The target is a plasmid stabilization protein from Micrococcales.

Target sequence: MTARRVVSTRRADEDIVRALEGYLEAEAREAASDLIQALQDARDLLSMHPSLGSARHAAETGILELRSLALRRFPFILFYTDDADAVRIHRVLHSSRDLPAELTGD

Starting nanobody, numbered sequentially along the chain: EVQLVESGGGQVETGGSLRLSCQASGSIESVAAMAWFRQRPGKEREFVATIRWYDGKITYGSSVKGRFTISRDNAKSTVYLQMNSLKPEDTAVYYCYAFKTFLLSWGQGTQVTVSS

Every structure and binding effect described here is predicted by computation rather than measured in a laboratory.

We begin by mutating the binder's Arg52 to Lys in CDR2 and Phe102 to Asp in CDR3. Predicted binding is reduced. Lysine keeps the salt bridge to target Glu21, so suspicion falls on position 102. The phenylalanine rests against target Ile16, Leu39, Leu78 and Ile89, with backbone hydrogen bonds to Ser8 and Asp13. Aspartate gives all that up, probably because a small, charged group is ill suited to a greasy pocket.

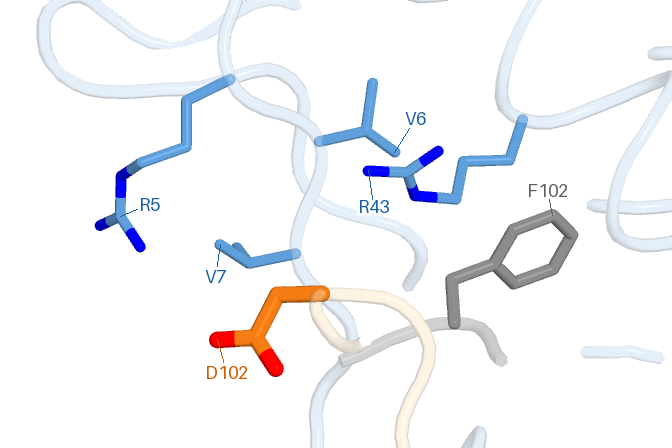
Phe102 to Asp near target Val6, Val7 and Arg43, with the old binder laid onto the new pose, the old side chain gray, the new one orange and the target blue. Throughout, dashed lines are the polar contacts of just the one model drawn; some don't hold up in repeat predictions, and the text doesn't count them.

Next come Ala33 to Val in CDR1 and Leu103 to Phe in CDR3, which are predicted to destabilize the complex greatly. In the parent sequence, the alanine touches target Val17 and the leucine touches target Leu39 and Gln40. Both replacements are bulkier, but without a reliable model of the complex, crowding is only a guess.

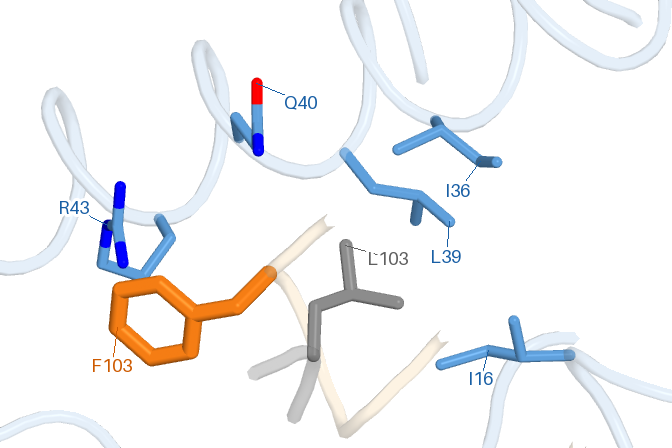
Leu103 to Phe, with target Ile36, Leu39, Gln40 and Arg43.

With Thr59 to Arg in CDR2 and Phe102 to Leu, predicted binding is essentially unchanged. Position 59 trades contact with target Leu24 for a salt bridge to Glu25, while the binder's Lys57 loses its own bridge to that glutamate. Leu102 still reaches target Ile89, suggesting that another hydrophobic residue can partly fill the pocket. We keep the parent sequence.

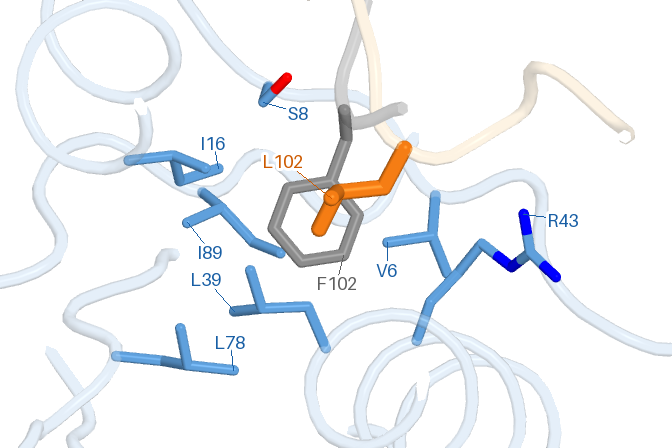
Phe102 to Leu among target Ser8, Ile16, Arg43 and Ile89.

The following round combines Arg52 to Leu, Phe99 to Trp and Phe102 to Ser, giving a far poorer predicted binder. No dependable pose emerges. The mutations remove the charge that pairs with target Glu21, enlarge the CDR3 ring lying on target Val17, Leu20 and Ile36, and take away the ring that fills the pocket. Any of these could contribute.

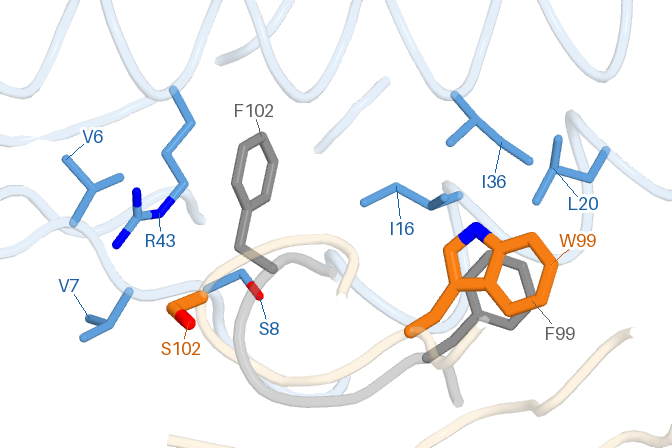
Phe102 to Ser and Phe99 to Trp, with target Ser8, Ile16, Leu20 and Ile36.

Now we pair Ala33 to Val with Arg52 to Gly. Predicted binding drops sharply, and the binder cannot be placed with confidence. Glycine has no side chain to reach target Glu21, and valine again adds bulk beside target Val17, so the blame cannot be divided.

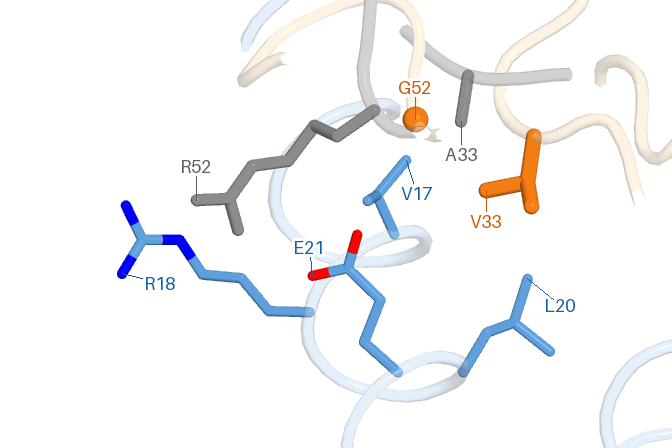
Arg52 to Gly and Ala33 to Val beside target Val17, Arg18 and Glu21.

Within CDR3, Phe99 to Tyr and Thr101 to Tyr are together predicted to be deleterious. Tyr99 leaves target Val17, Leu20 and Ile36 for Asp13 and Ile16. Tyr101 makes backbone hydrogen bonds to target Ser8 and Asp13 but loses threonine's contact with Val7. The new contacts apparently fail to repay the lost packing.

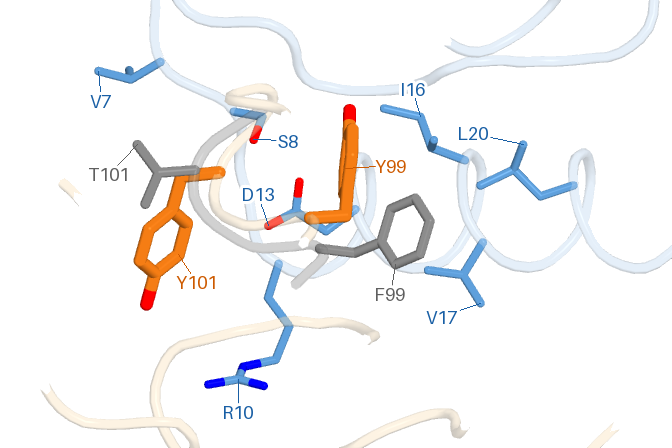
Phe99 to Tyr and Thr101 to Tyr, with target Val7, Ser8, Asp13, Ile16 and Val17.

Thr101 to Tyr returns, this time with Tyr54 to Leu in CDR2, and the pair is predicted to be neutral. Position 54 only grazes the target with either residue, and the backbone at 101 still bonds to target Asp13. This hints that Tyr99 was the costlier mutation in the previous round. The parent sequence stays.

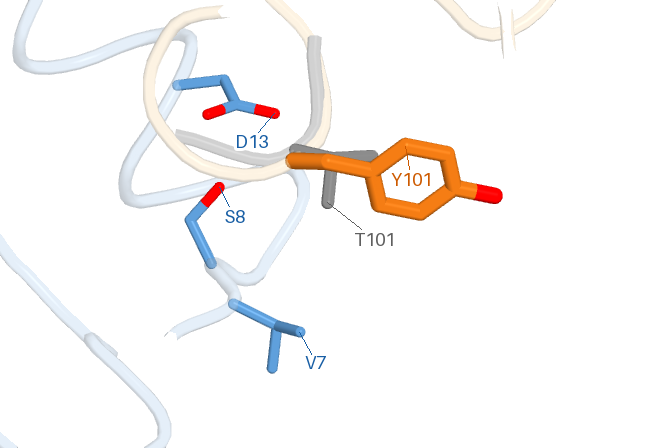
Thr101 to Tyr beside target Val7, Ser8 and Asp13.

Then we take Ala33 to Ser and, in CDR3, Tyr97 to Arg. The variant is a much poorer predicted binder, with no trustworthy pose. In the parent sequence these residues lie against target Val17 and Ile36 respectively, and those hydrocarbon side chains plausibly make poor partners for a hydroxyl and a charge.

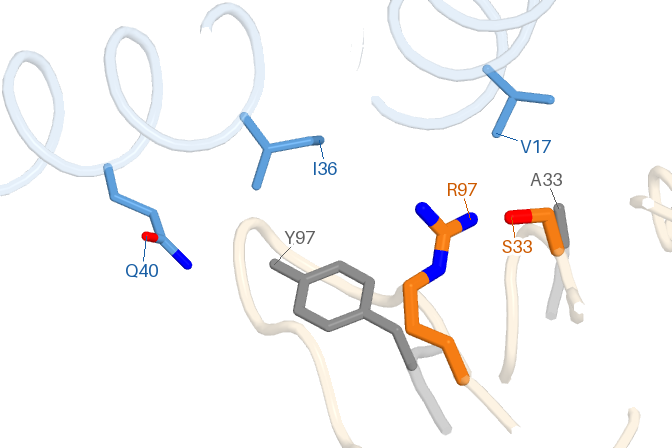
Tyr97 to Arg and Ala33 to Ser, with target Val17, Ile36 and Gln40.

Tyr54 to Phe, Phe99 to Met and Leu103 to Tyr come next, and predicted binding is reduced. A flexible chain replaces the ring on target Val17, Leu20 and Ile36, and a ring replaces the leucine by target Leu39. The resulting pose is too uncertain for contacts to explain the loss.

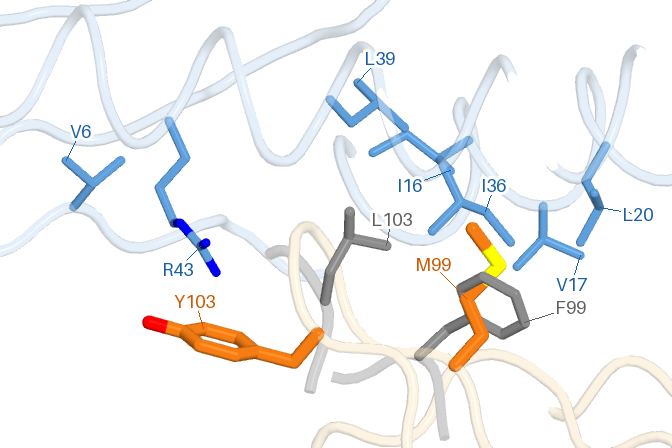
Phe99 to Met and Leu103 to Tyr, with target Val17, Leu20, Ile36 and Leu39.

The combination of Tyr54 to Ile, Thr101 to Arg and Leu103 to Trp is predicted to destabilize the complex. Ile54 remains peripheral, and Arg101 keeps the backbone bond to target Asp13 but loses Val7. Trp103 merely brushes target Arg5, Val6 and Arg43, where leucine sat against Leu39 and Gln40. The extra bulk seems to buy no useful packing.

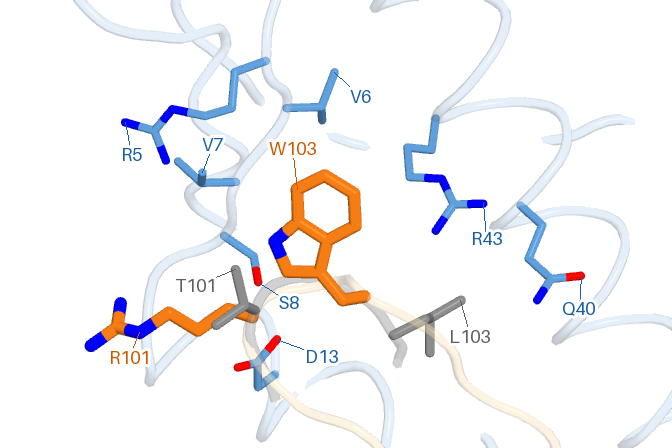
Thr101 to Arg and Leu103 to Trp near target Arg5, Val6, Asp13 and Arg43.

We turn to Ile58 to Thr in CDR2, Phe99 to Gln and Thr101 to Asn. Predicted binding is greatly improved. Gln99 gives up target Leu20 and Ile36, but hydrogen-bonds to Asp13 while packing against Ile16 and Val17. Asn101 keeps the contact with target Val7 and hydrogen-bonds to the backbone of Ser8, on a strand.

Amides can both donate and accept hydrogen bonds, which may suit this meeting of strand and helix. Position 58 makes no lasting contact before or after, though no mutation is tested alone. All three enter the parent sequence.

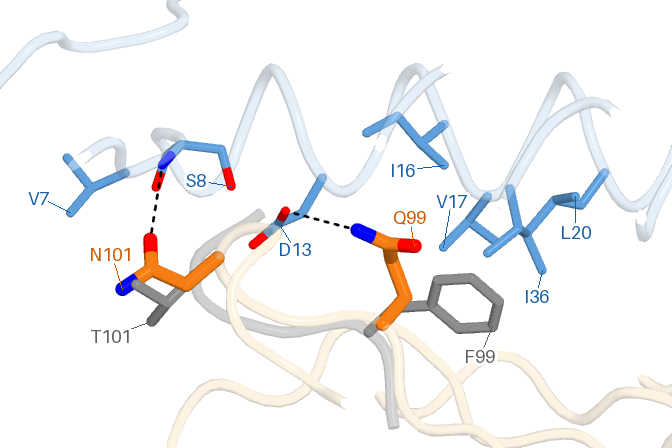
Phe99 to Gln and Thr101 to Asn, with target Val7, Ser8, Asp13, Ile16 and Val17.

On this background, Tyr54 to Leu, Tyr97 to Arg and Leu103 to Trp are predicted to be strongly deleterious, and no convincing pose is found. Positions 54 and 103 hardly touch the target in the parent sequence. That points toward Arg97, which again brings a charge to the hydrophobic surface around target Ile36.

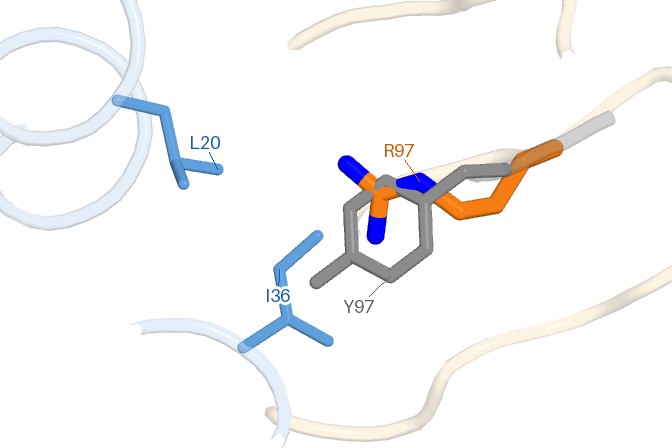
Tyr97 to Arg beside target Leu20 and Ile36.

Thr59 to Pro with Leu103 to Gln yields a better predicted binder. Position 59 shifts from target Leu24 and Glu25 to Glu21, and proline may stiffen this stretch of the binder. Gln103 forms a backbone hydrogen bond to target Arg43, which the leucine only skimmed, so a polar residue seems at home here. The binder's Phe102 also picks up target Val6. We carry both mutations forward.

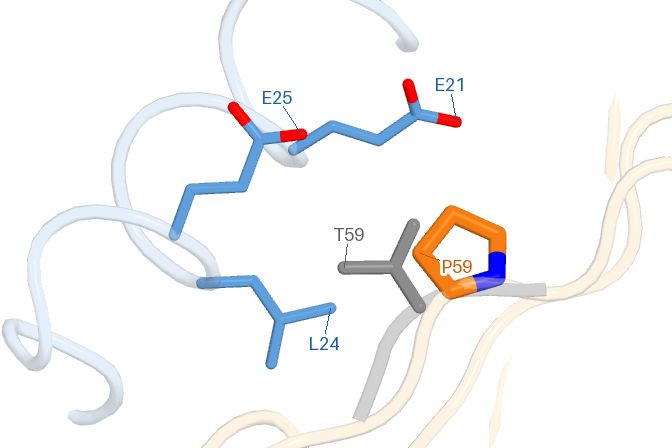
Thr59 to Pro, with target Glu21, Leu24 and Glu25.

After Ala32 to Glu in CDR1 and Pro59 to Arg, predicted binding is about the same. Glu32 gains a salt bridge to target Arg10 but also approaches the like-charged Glu14. Arg59 bridges to target Glu25, while the binder's Thr50 and Arg52 lose packing on Glu21. Gains and costs may cancel, and neither mutation is kept.

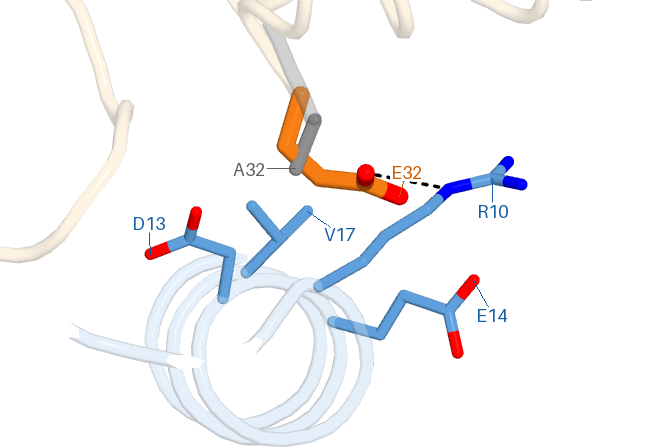
Ala32 to Glu among target Arg10, Asp13, Glu14 and Val17.

The next round brings Glu29 to Arg and Ser30 to Asp in CDR1, plus Asn101 to Thr. These are predicted to destabilize the complex. The binder's position 29 loses only a glancing contact with target Arg10, and position 30 keeps its backbone bond to that arginine. Thr101 loses both target Val7 and the hydrogen bond to the Ser8 backbone, which supports a role for asparagine without isolating it.

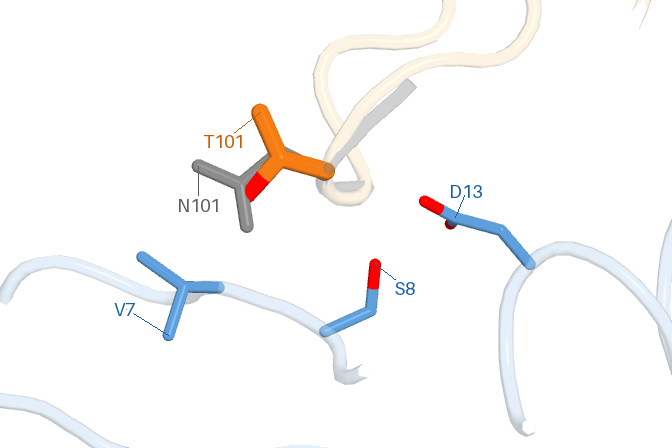
Asn101 to Thr, with target Val7, Ser8 and Asp13.

We then make Tyr54 to Ser and, in CDR3, Leu104 to Phe, and predicted binding is improved. Serine hydrogen-bonds to target Glu14, where tyrosine simply leaned on it. Phe104 loses leucine's backbone bond to target Gln40, but keeps the packing on Leu39 and Gln40 and extends it to Ile16 and Ile36. The larger ring probably covers more of the hydrophobic surface between the helices. Both mutations join the parent sequence.

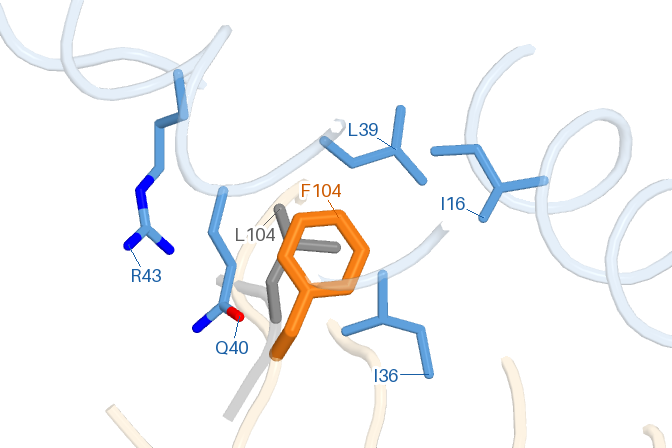
Leu104 to Phe against target Ile16, Ile36, Leu39 and Gln40.

Arg52 to Ile, Gln99 to Arg and Phe102 to Gly together reduce predicted binding severely, leaving no credible pose. Isoleucine cannot pair with target Glu21, arginine replaces the amide bonded to the backbone of target Asp13, and glycine leaves nothing to fill the pocket. Each is a plausible cause.

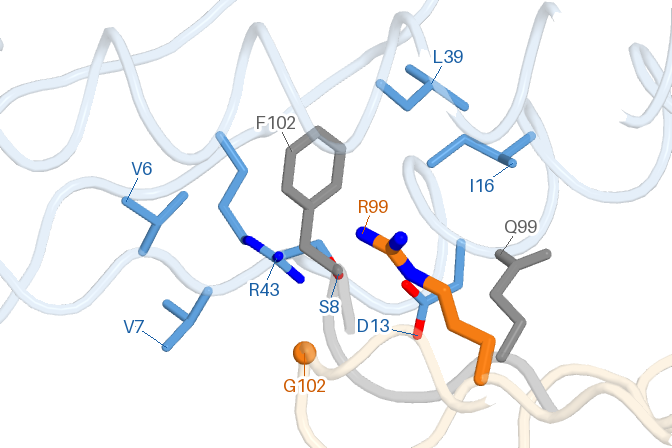
Phe102 to Gly and Gln99 to Arg near target Ser8, Asp13, Ile16 and Leu39, with the variant laid onto the earlier design's pose.

Ala32 to Pro, Ser54 to Thr and Asp55 to His are predicted to be neutral overall. The binder's Pro32 adds target Val17 to its contact with Asp13, while Thr54 loses the hydrogen bond to Glu14. Position 55, in CDR2, gives up only a faint touch on target Arg18. These small changes appear to balance, and the parent sequence stands.

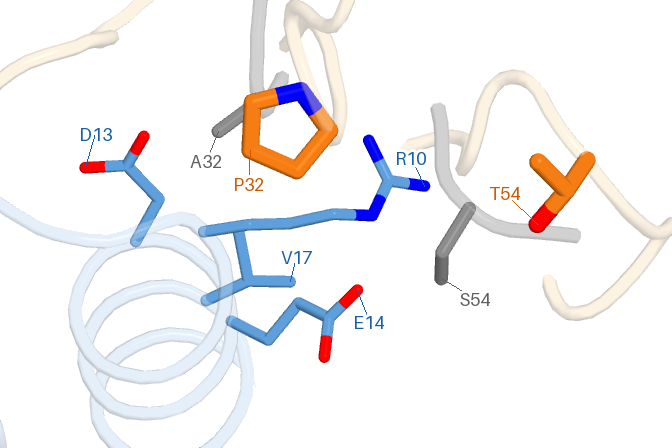
Ala32 to Pro and Ser54 to Thr, with target Asp13, Glu14 and Val17.

The best design therefore carries Ser54, Thr58, Pro59, Gln99, Asn101, Gln103 and Phe104. It is a far better predicted binder than the starting nanobody, with a confidently modelled interface.

Final sequence: EVQLVESGGGQVETGGSLRLSCQASGSIESVAAMAWFRQRPGKEREFVATIRWSDGKTPYGSSVKGRFTISRDNAKSTVYLQMNSLKPEDTAVYYCYAQKNFQFSWGQGTQVTVSS

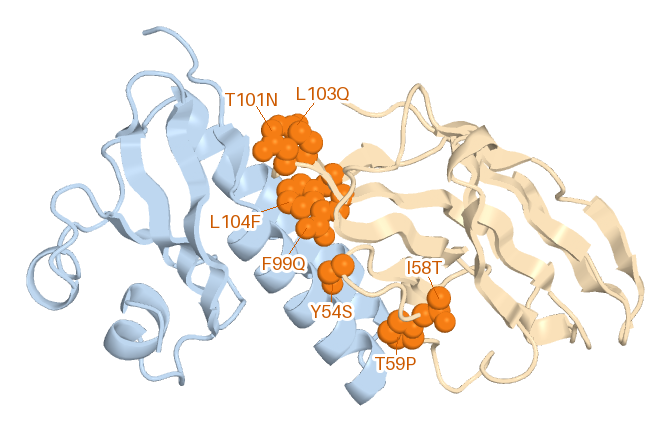
The whole final complex, with the target pale blue, the binder pale orange and the side chains that differ from the start as orange spheres.

So what does this target want? The predictions favor a CDR3 that covers its hydrophobic surface: Phe102, or perhaps leucine, in the pocket lined by target Ile16, Leu39, Leu78 and Ile89, Phe104 across Ile16, Ile36 and Leu39, and Tyr97 on Leu20 and Ile36. Framework residues Phe37, Phe47 and Trp106 extend that aromatic cover. Around it, the predictions favor neutral amides, with Gln99 bonding to the backbone of target Asp13, Asn101 to that of Ser8, and Gln103 to Arg43. They also favor keeping the binder's Ala33 against target Val17 and its Arg52 paired with target Glu21, while positions 32, 54 and 59 are more forgiving.

The things to avoid, judging from mutations made in combination, are small or charged residues at 102, arginine at 97, aromatic rings at 103, valine or serine at 33, and loss of the positive charge at 52. Extra salt bridges from positions 32 and 59 bring no net predicted gain.